The target was a DUF167 domain-containing protein from Sphingosinicellaceae, and its sequence, which may be one domain of the full protein, was: MTEAAIRVEGGDLLLSVTARPGARADRIRGVKGGLLQVDVAAAAEDGKATERLLAFLAAELGVARRDVELVSGEFARFKRVRVRGLSEVPEGLLAHQIQNR
The starting design, a minibinder of 78 residues, was: SIEEALDRFYFNQDERSYRAAIREVRAFRGRRARGPRRRLIILIRRYYRLIQEGASDEELRRVERQIYRAYRRLERAQ

Computed backbone of the complex, before any changes:
Amino acid sequence: MTEAAIRVEGGDLLLSVTARPGARADRIRGVKGGLLQVDVAAAAEDGKATERLLAFLAAELGVARRDVELVSGEFARFKRVRVRGLSEVPEGLLAHQIQNR
Amino acid sequence: SIEEALDRFYFNQDERSYRAAIREVRAFRGRRARGPRRRLIILIRRYYRLIQEGASDEELRRVERQIYRAYRRLERAQ
Repeated sequence: MTEAAIRVEGGDLLLSVTARPGARADRIRGVKGGLLQVDVAAAAEDGKATERLLAFLAAELGVARRDVELVSGEFARFKRVRVRGLSEVPEGLLAHQIQNR
Repeated sequence: SIEEALDRFYFNQDERSYRAAIREVRAFRGRRARGPRRRLIILIRRYYRLIQEGASDEELRRVERQIYRAYRRLERAQ
């Protein structure tokens, strides 16, 4: 049962994400298995990859860092992220969502 | 494994993943695991209860951190 990796709920955007730490650069790789695949140029330890992930997503989506919050999975592979005040899927992310179809 | 079950539980937040996490923790054996195992189970149940009560994301993350620490303690008791 695969939910969409990118969903709009109550004026917020909800992302289901898996982060790949230790990458050369921060990058959205696409959507696979209902998860937005994100490379993160940070080590996996002590939540460093998580903070970098949230900052990267904020920049990619054109929102303030404070509007991007981790819902769950601080120390886990699978993370849920809320982007406040973004009620439509941005075109850049929409392309990845369509690709998963 | 306990780690994989917790990953699924934080993500899915449903009864199935909750029960799977509890099962994995209960199956863990170690010389000094009784106390740490009990603590971890209590925290997992608390997390699930908070989900059912509609707790804030911040409150859930706070308990997630407690679960992570309890899991690390159990792991060391092996």
Every structure and every binding outcome described here was computed by a model; none was measured.

The first step made the substitution p.Arg61Gln on helix 4 of the binder, and the change was computed to be unfavorable relative to the starting design, which therefore remained the current lead. In that lead, the side chain of Arg61 hydrogen-bonded to the backbone of target Leu70 and packed against the same residue. With Gln61 the model no longer placed the binder reliably, so no replacement contacts could be read. A plausible reason is that glutamine is shorter than arginine and carries no charge.

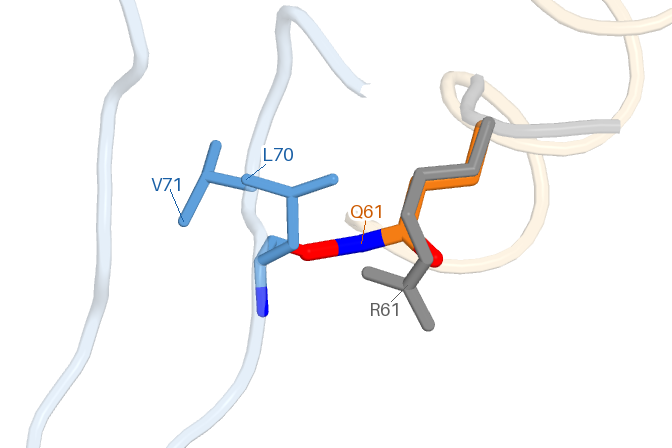
Close-up of p.Arg61Gln, with the old side chain in gray, the new one in orange and target residues Leu70 and Val71 in blue. In every panel, a dashed line is a polar contact in that particular model; the text counts only contacts that most of the models share.

The next step returned to the same position with p.Arg61Met. This too was computed to be unfavorable, and the current lead stood. The hydrogen bond to the backbone of target Leu70 was again at stake, and again the variant had no dependable placement. Methionine is fairly long but nonpolar, which suggests that length alone could not stand in for arginine's polar, charged end.

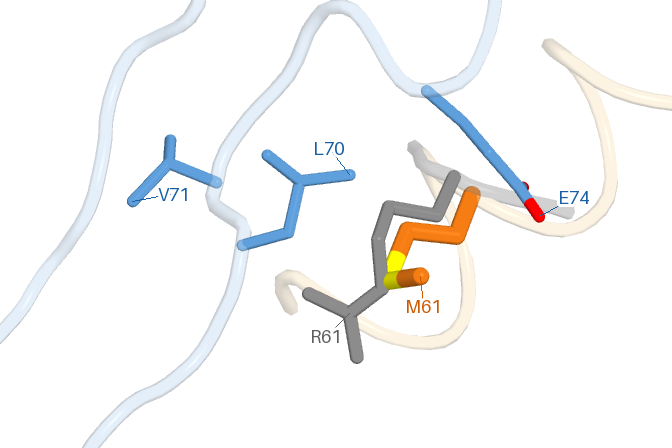
Close-up of p.Arg61Met, the variant laid onto the earlier design's pose, with target residues Leu70, Val71 and Glu74.

The third step moved to helix 1 with p.Tyr10Ile, which was computed to be strongly favorable and became the current lead. Tyr10 had made a hydrogen bond from its own backbone to target Ser72; Ile10 only grazed target Ser72 and Gly73. The gains appeared on helix 4 instead: Arg61 now packed on target Val71, Glu64 hydrogen-bonded to the backbone of target Phe75, and Tyr68 reached target Ala76. The contacts at position 10 do not themselves explain the improvement, though the smaller side chain may have let helix 4 settle better.

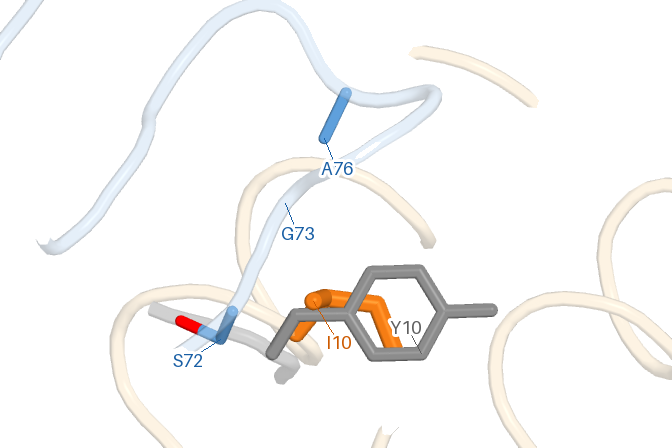
Close-up of p.Tyr10Ile, with target residues Ser72, Gly73 and Ala76.

With Ile10 in place, p.Glu4Asp was tried near the start of helix 1. It was computed to be favorable and was carried forward. Glu4 had held no lasting contact with the target, whereas Asp4 formed a salt bridge with target Arg77. Both side chains are negative, so the likely benefit lay in aspartate's shorter length placing the same charge where it could pair.

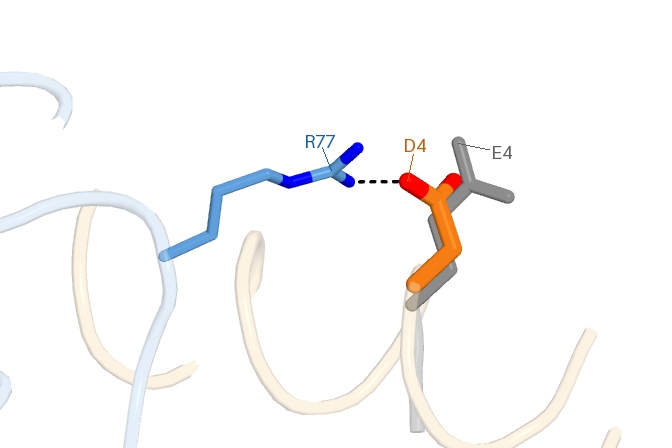
Close-up of p.Glu4Asp, with target residue Arg77.

Step five, p.Arg8Val on helix 1, was computed to be unfavorable, and the lead with Ile10 and Asp4 was kept. Both Arg8 and Val8 made only light contact with target Phe78. The listed contacts therefore do not account for the loss; the substitution did remove a positive charge, but whether that mattered is unclear.

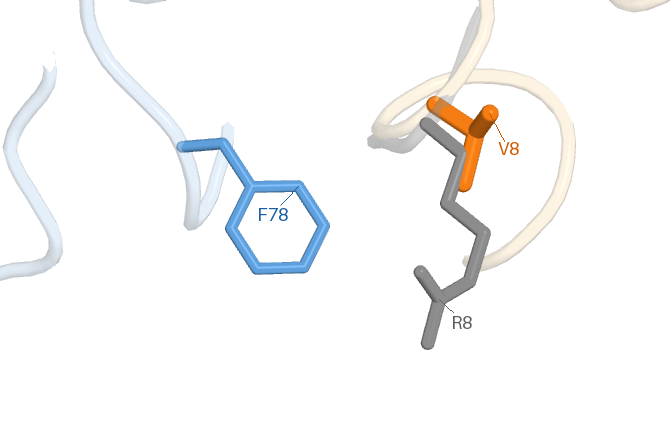
Close-up of p.Arg8Val, with target residue Phe78.

On helix 4, the substitution p.Tyr68Phe was then computed to be strongly unfavorable and was not retained. Tyr68 had packed against target Phe75 and Ala76. Phe68 lay against target Arg77 instead, the whole binder shifted, and Arg61 lost its packing on target Val71. The two side chains differ only by a hydroxyl group, which suggests that this polar group helped hold the original placement, although no hydrogen bond from it was seen.

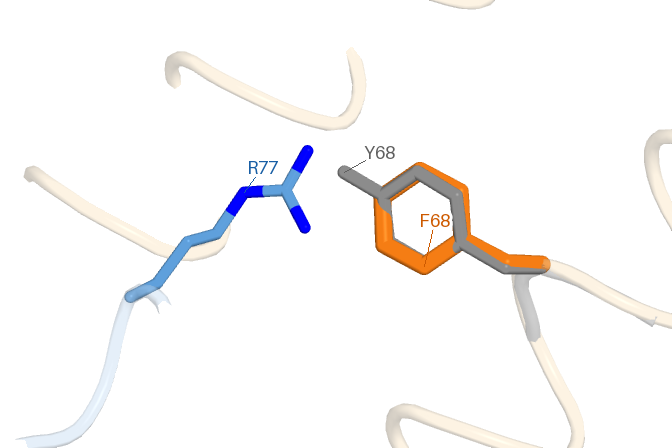
Close-up of p.Tyr68Phe, the old binder laid onto the new pose, with target residue Arg77.

Another helix 4 position was tested with p.Arg65Glu, and this was likewise computed to be strongly unfavorable. In the current lead, Arg65 formed a salt bridge with target Glu74 and packed on target Phe75. The variant could not be placed with any certainty. Charge offers a simple explanation: glutamate would set a negative side chain against the negative Glu74, turning attraction into repulsion.

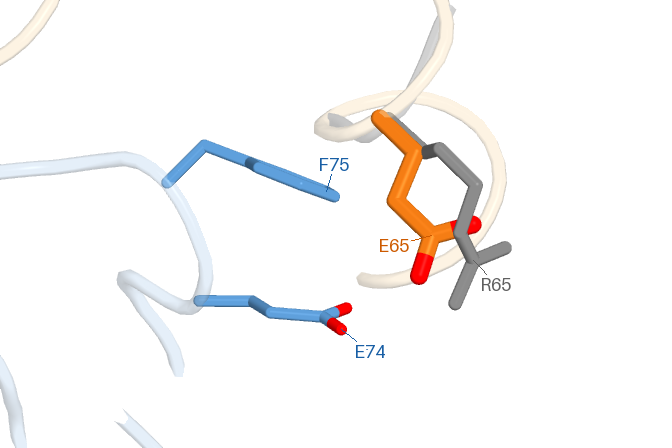
Close-up of p.Arg65Glu, the variant laid onto the earlier design's pose, with target residues Glu74 and Phe75.

The step after that, p.Glu3Ala, lay at the beginning of helix 1 and was computed to be neither favorable nor unfavorable, so the lead did not change. Neither Glu3 nor Ala3 kept a stable contact with the target. The near absence of an effect fits a side chain that played no direct part in the interface.

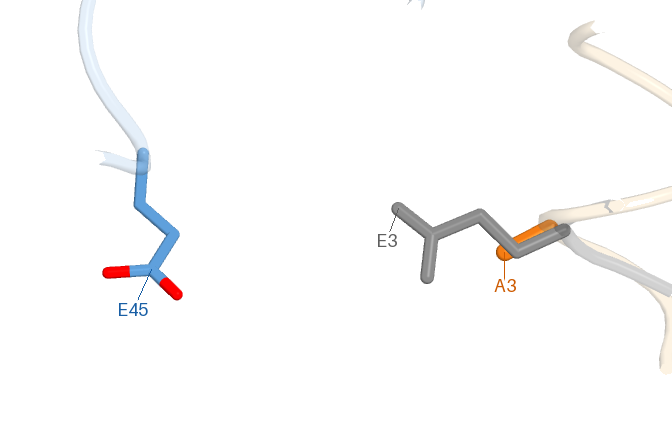
Close-up of p.Glu3Ala, with target residue Glu45.

At position 11 of helix 1, p.Phe11Asp was computed to be strongly unfavorable, and Phe11 stayed. This phenylalanine packed against target Ser16, Leu35, Phe78, Lys79 and Arg80, and its backbone hydrogen-bonded to Arg80. With Asp11 the model lost any trustworthy placement. A small charged side chain is probably a poor substitute for a large aromatic one in contact with Leu35 and Phe78, even with two positive target residues close by.

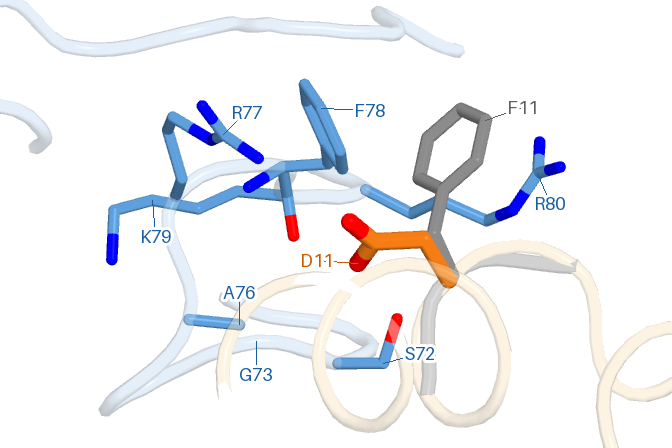
Close-up of p.Phe11Asp, the variant laid onto the earlier design's pose, with target residues Ser72, Gly73, Ala76, Arg77, Phe78, Lys79 and Arg80.

Step ten introduced p.Asp57Val on helix 4. It was computed to be favorable, and Val57 joined Ile10 and Asp4 in the current lead. Asp57 had made only slight contact with target Val71, while Val57 packed firmly against it, a match of two nonpolar side chains that may underlie the gain. Elsewhere the picture was mixed: Arg61 acquired a salt bridge with target Glu74, but Glu64 lost its hydrogen bond to the backbone of Phe75, and Tyr68 lost its packing on Ala76.

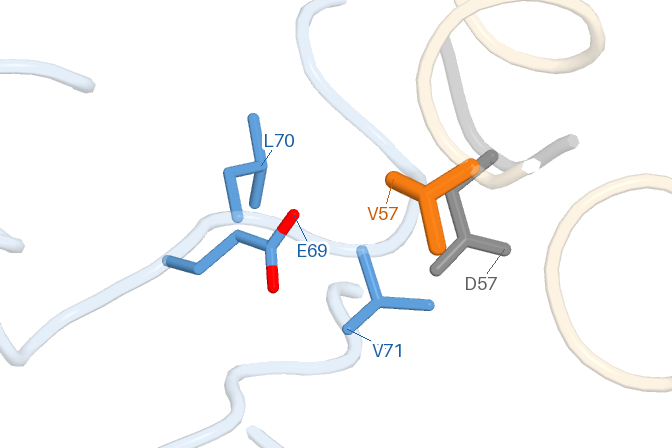
Close-up of p.Asp57Val, with target residues Glu69, Leu70 and Val71.

Helix 1 was revisited with p.Asp7Trp, which was computed to be unfavorable and was set aside. Asp7 packed on target Ala76 and Phe78, and its side chain hydrogen-bonded to the backbone of Arg77. Trp7 packed on target Phe75 and Ala76 but made no such bond. The added aromatic bulk apparently did not make up for the lost polar contact.

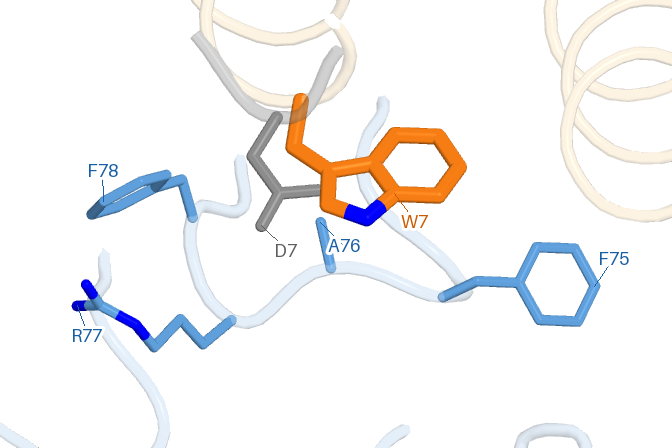
Close-up of p.Asp7Trp, with target residues Phe75, Ala76, Arg77 and Phe78.

The substitution p.Ile10Val, at a position already altered once, was computed to be about as favorable as the residue it replaced, and Ile10 was kept. Ile10 touched target Ser72 and Gly73 lightly. Val10 regained the backbone hydrogen bond to Ser72, and Glu64 packed on Ser72 as well, yet the outcome hardly moved. Isoleucine and valine are both compact and nonpolar, which may be why they were interchangeable here.

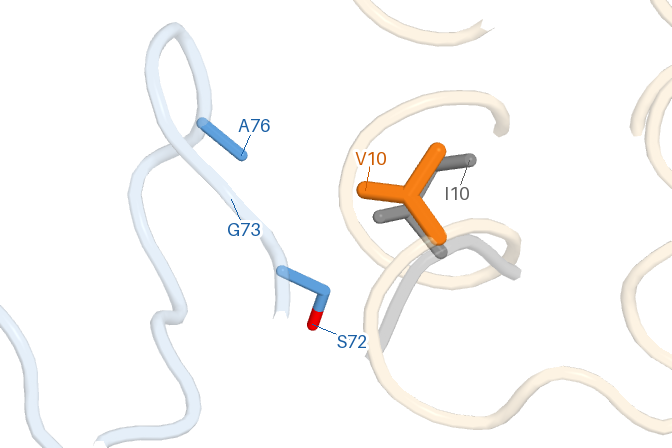
Close-up of p.Ile10Val, with target residues Ser72, Gly73 and Ala76.

Position 61 came up again with p.Arg61Glu, computed to be strongly unfavorable against the current lead. Arg61 now packed on target Leu70 and Val71 and held its salt bridge with Glu74. The glutamate variant had no reliable placement, as might be expected when a negative side chain is put near the negative Glu74.

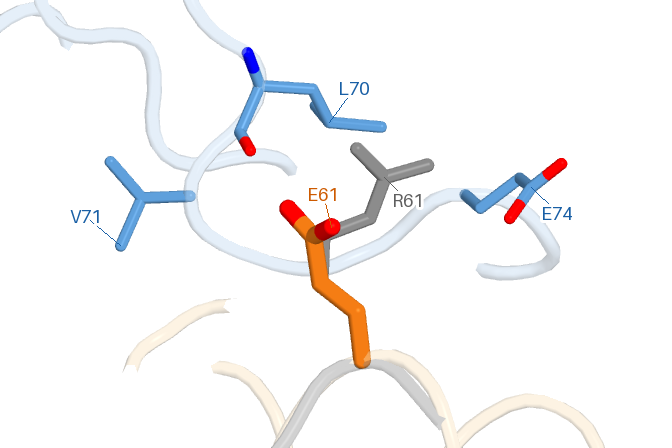
Close-up of p.Arg61Glu, the variant laid onto the earlier design's pose, with target residues Leu70, Val71 and Glu74.

One helical turn further along, p.Glu64Lys was also computed to be strongly unfavorable, leaving the lead as it was. The side chain of Glu64 hydrogen-bonded to the backbone of target Gly73 and Glu74 and packed on Gly73. Lysine reverses the charge, and the model could no longer settle on a placement, so the original hydrogen bonds probably depended on the acidic group.

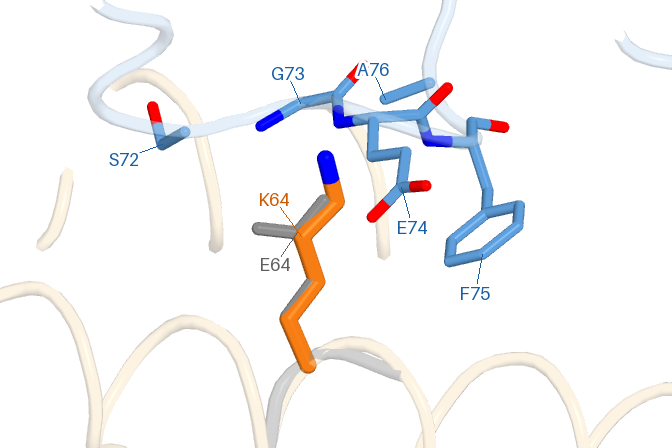
Close-up of p.Glu64Lys, the variant laid onto the earlier design's pose, with target residues Ser72, Gly73, Glu74, Phe75 and Ala76.

A second basic residue was tried at this site with p.Glu64Arg, and it was computed to be just as plainly a strongly unfavorable change. The same contacts to Gly73 and Glu74 were at risk, and once more no placement could be trusted. Arginine's positive charge might have been expected to attract target Glu74, but any such attraction evidently did not compensate.

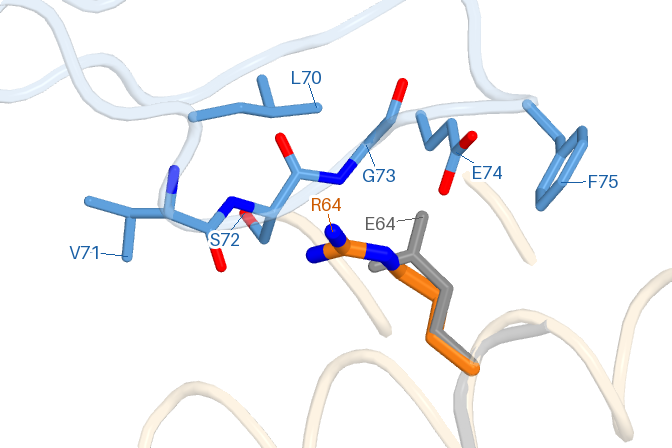
Close-up of p.Glu64Arg, the variant laid onto the earlier design's pose, with target residues Leu70, Val71, Ser72, Gly73, Glu74 and Phe75.

The next step, p.Arg61Ser, was computed to be strongly unfavorable, and Arg61 was retained. Ser61 hydrogen-bonded to target Glu74 and packed on it, but the contacts with Leu70 and Val71 were gone. Around it, Arg65 lost its salt bridge with Glu74, Arg8 lost its packing on Phe78, and Asp7 moved from Ala76 to Arg77, while Ile10 gained Ala76 and Glu64 gained Glu74. Serine is small and uncharged, so it was probably unable to span the area that arginine had covered.

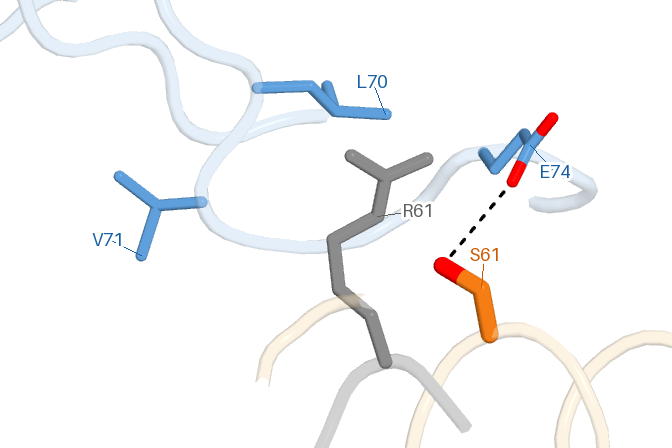
Close-up of p.Arg61Ser, with target residues Leu70, Val71 and Glu74.

On the neighboring residue of helix 4, p.Leu60Lys was computed to be neutral, neither favorable nor unfavorable to any clear degree, and it was not adopted. Leu60 and Lys60 alike lacked a lasting contact with the target, which agrees with the small effect of even so large a change in polarity.

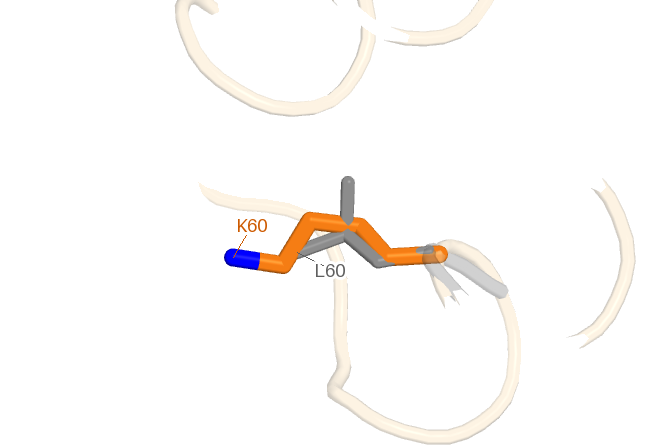
Close-up of p.Leu60Lys, where no target residue is close enough to be drawn.

The substitution p.Arg61His followed, and it was computed to be strongly unfavorable. His61 kept the hydrogen bond to the backbone of target Leu70 and the packing on that residue, but lost Val71 and the salt bridge with Glu74. Glu64 gained contacts with Glu74 and Phe75, whereas Arg8 lost Phe78. Histidine is shorter and less reliably charged than arginine, which may explain why keeping the Leu70 contacts was not enough.

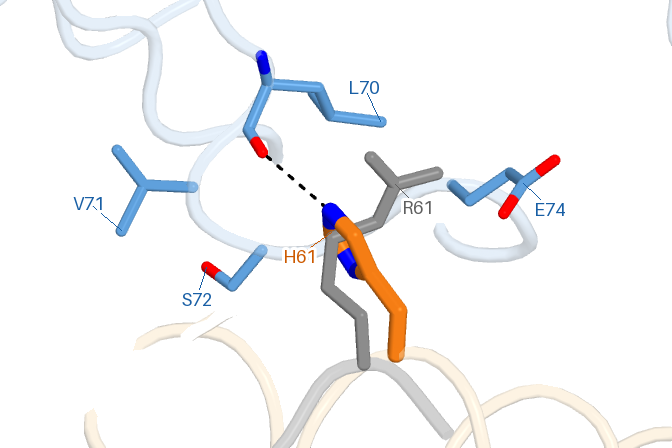
Close-up of p.Arg61His, with target residues Leu70, Val71, Ser72 and Glu74.

The overall best design was thus the lead carrying p.Tyr10Ile, p.Glu4Asp and p.Asp57Val, computed to be strongly favorable relative to the starting design. Its sequence was: SIEDALDRFIFNQDERSYRAAIREVRAFRGRRARGPRRRLIILIRRYYRLIQEGASVEELRRVERQIYRAYRRLERAQ

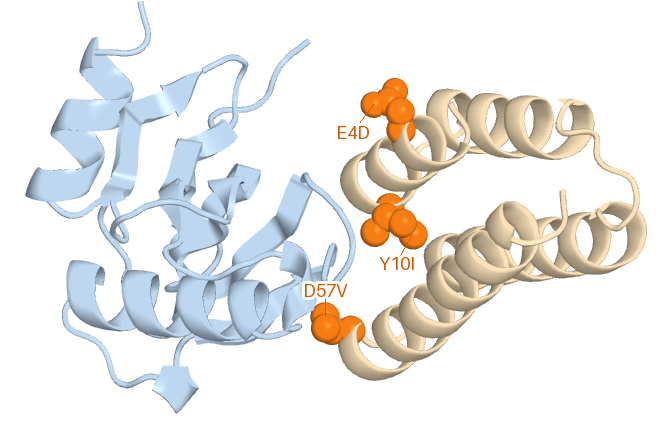
The whole final complex, with the target in pale blue, the binder in pale orange and the side chains that differ from the start shown as orange spheres.

Taken together, the predictions favor a binder that reads the target's stretch from Leu70 to Arg80 with two helices. On helix 1, they favor a large aromatic at position 11, against Leu35 and Phe78, and an aspartate at position 7, bonded to the backbone of Arg77. Position 10 favored a small aliphatic residue over tyrosine, with isoleucine and valine about equal. Aspartate at position 4 helped when introduced, but its salt bridge with Arg77 was not among the final model's main contacts, so that explanation remains tentative. Arginine was preferred to valine at position 8, for reasons the contacts leave open.

On helix 4, the predictions favor valine over aspartate at position 57, beside Val71, and arginine at position 61, where all five replacements did worse. They also favor glutamate at 64, facing the backbone of Gly73 and Glu74, arginine at 65, paired with Glu74, and tyrosine rather than phenylalanine at 68, against Phe75. The changes to avoid are negative side chains at 61 and 65, near Glu74, positive ones at 64, and a small acidic residue in place of Phe11. Positions 3 and 60, which do not touch the target, appear tolerant of the single changes tried there.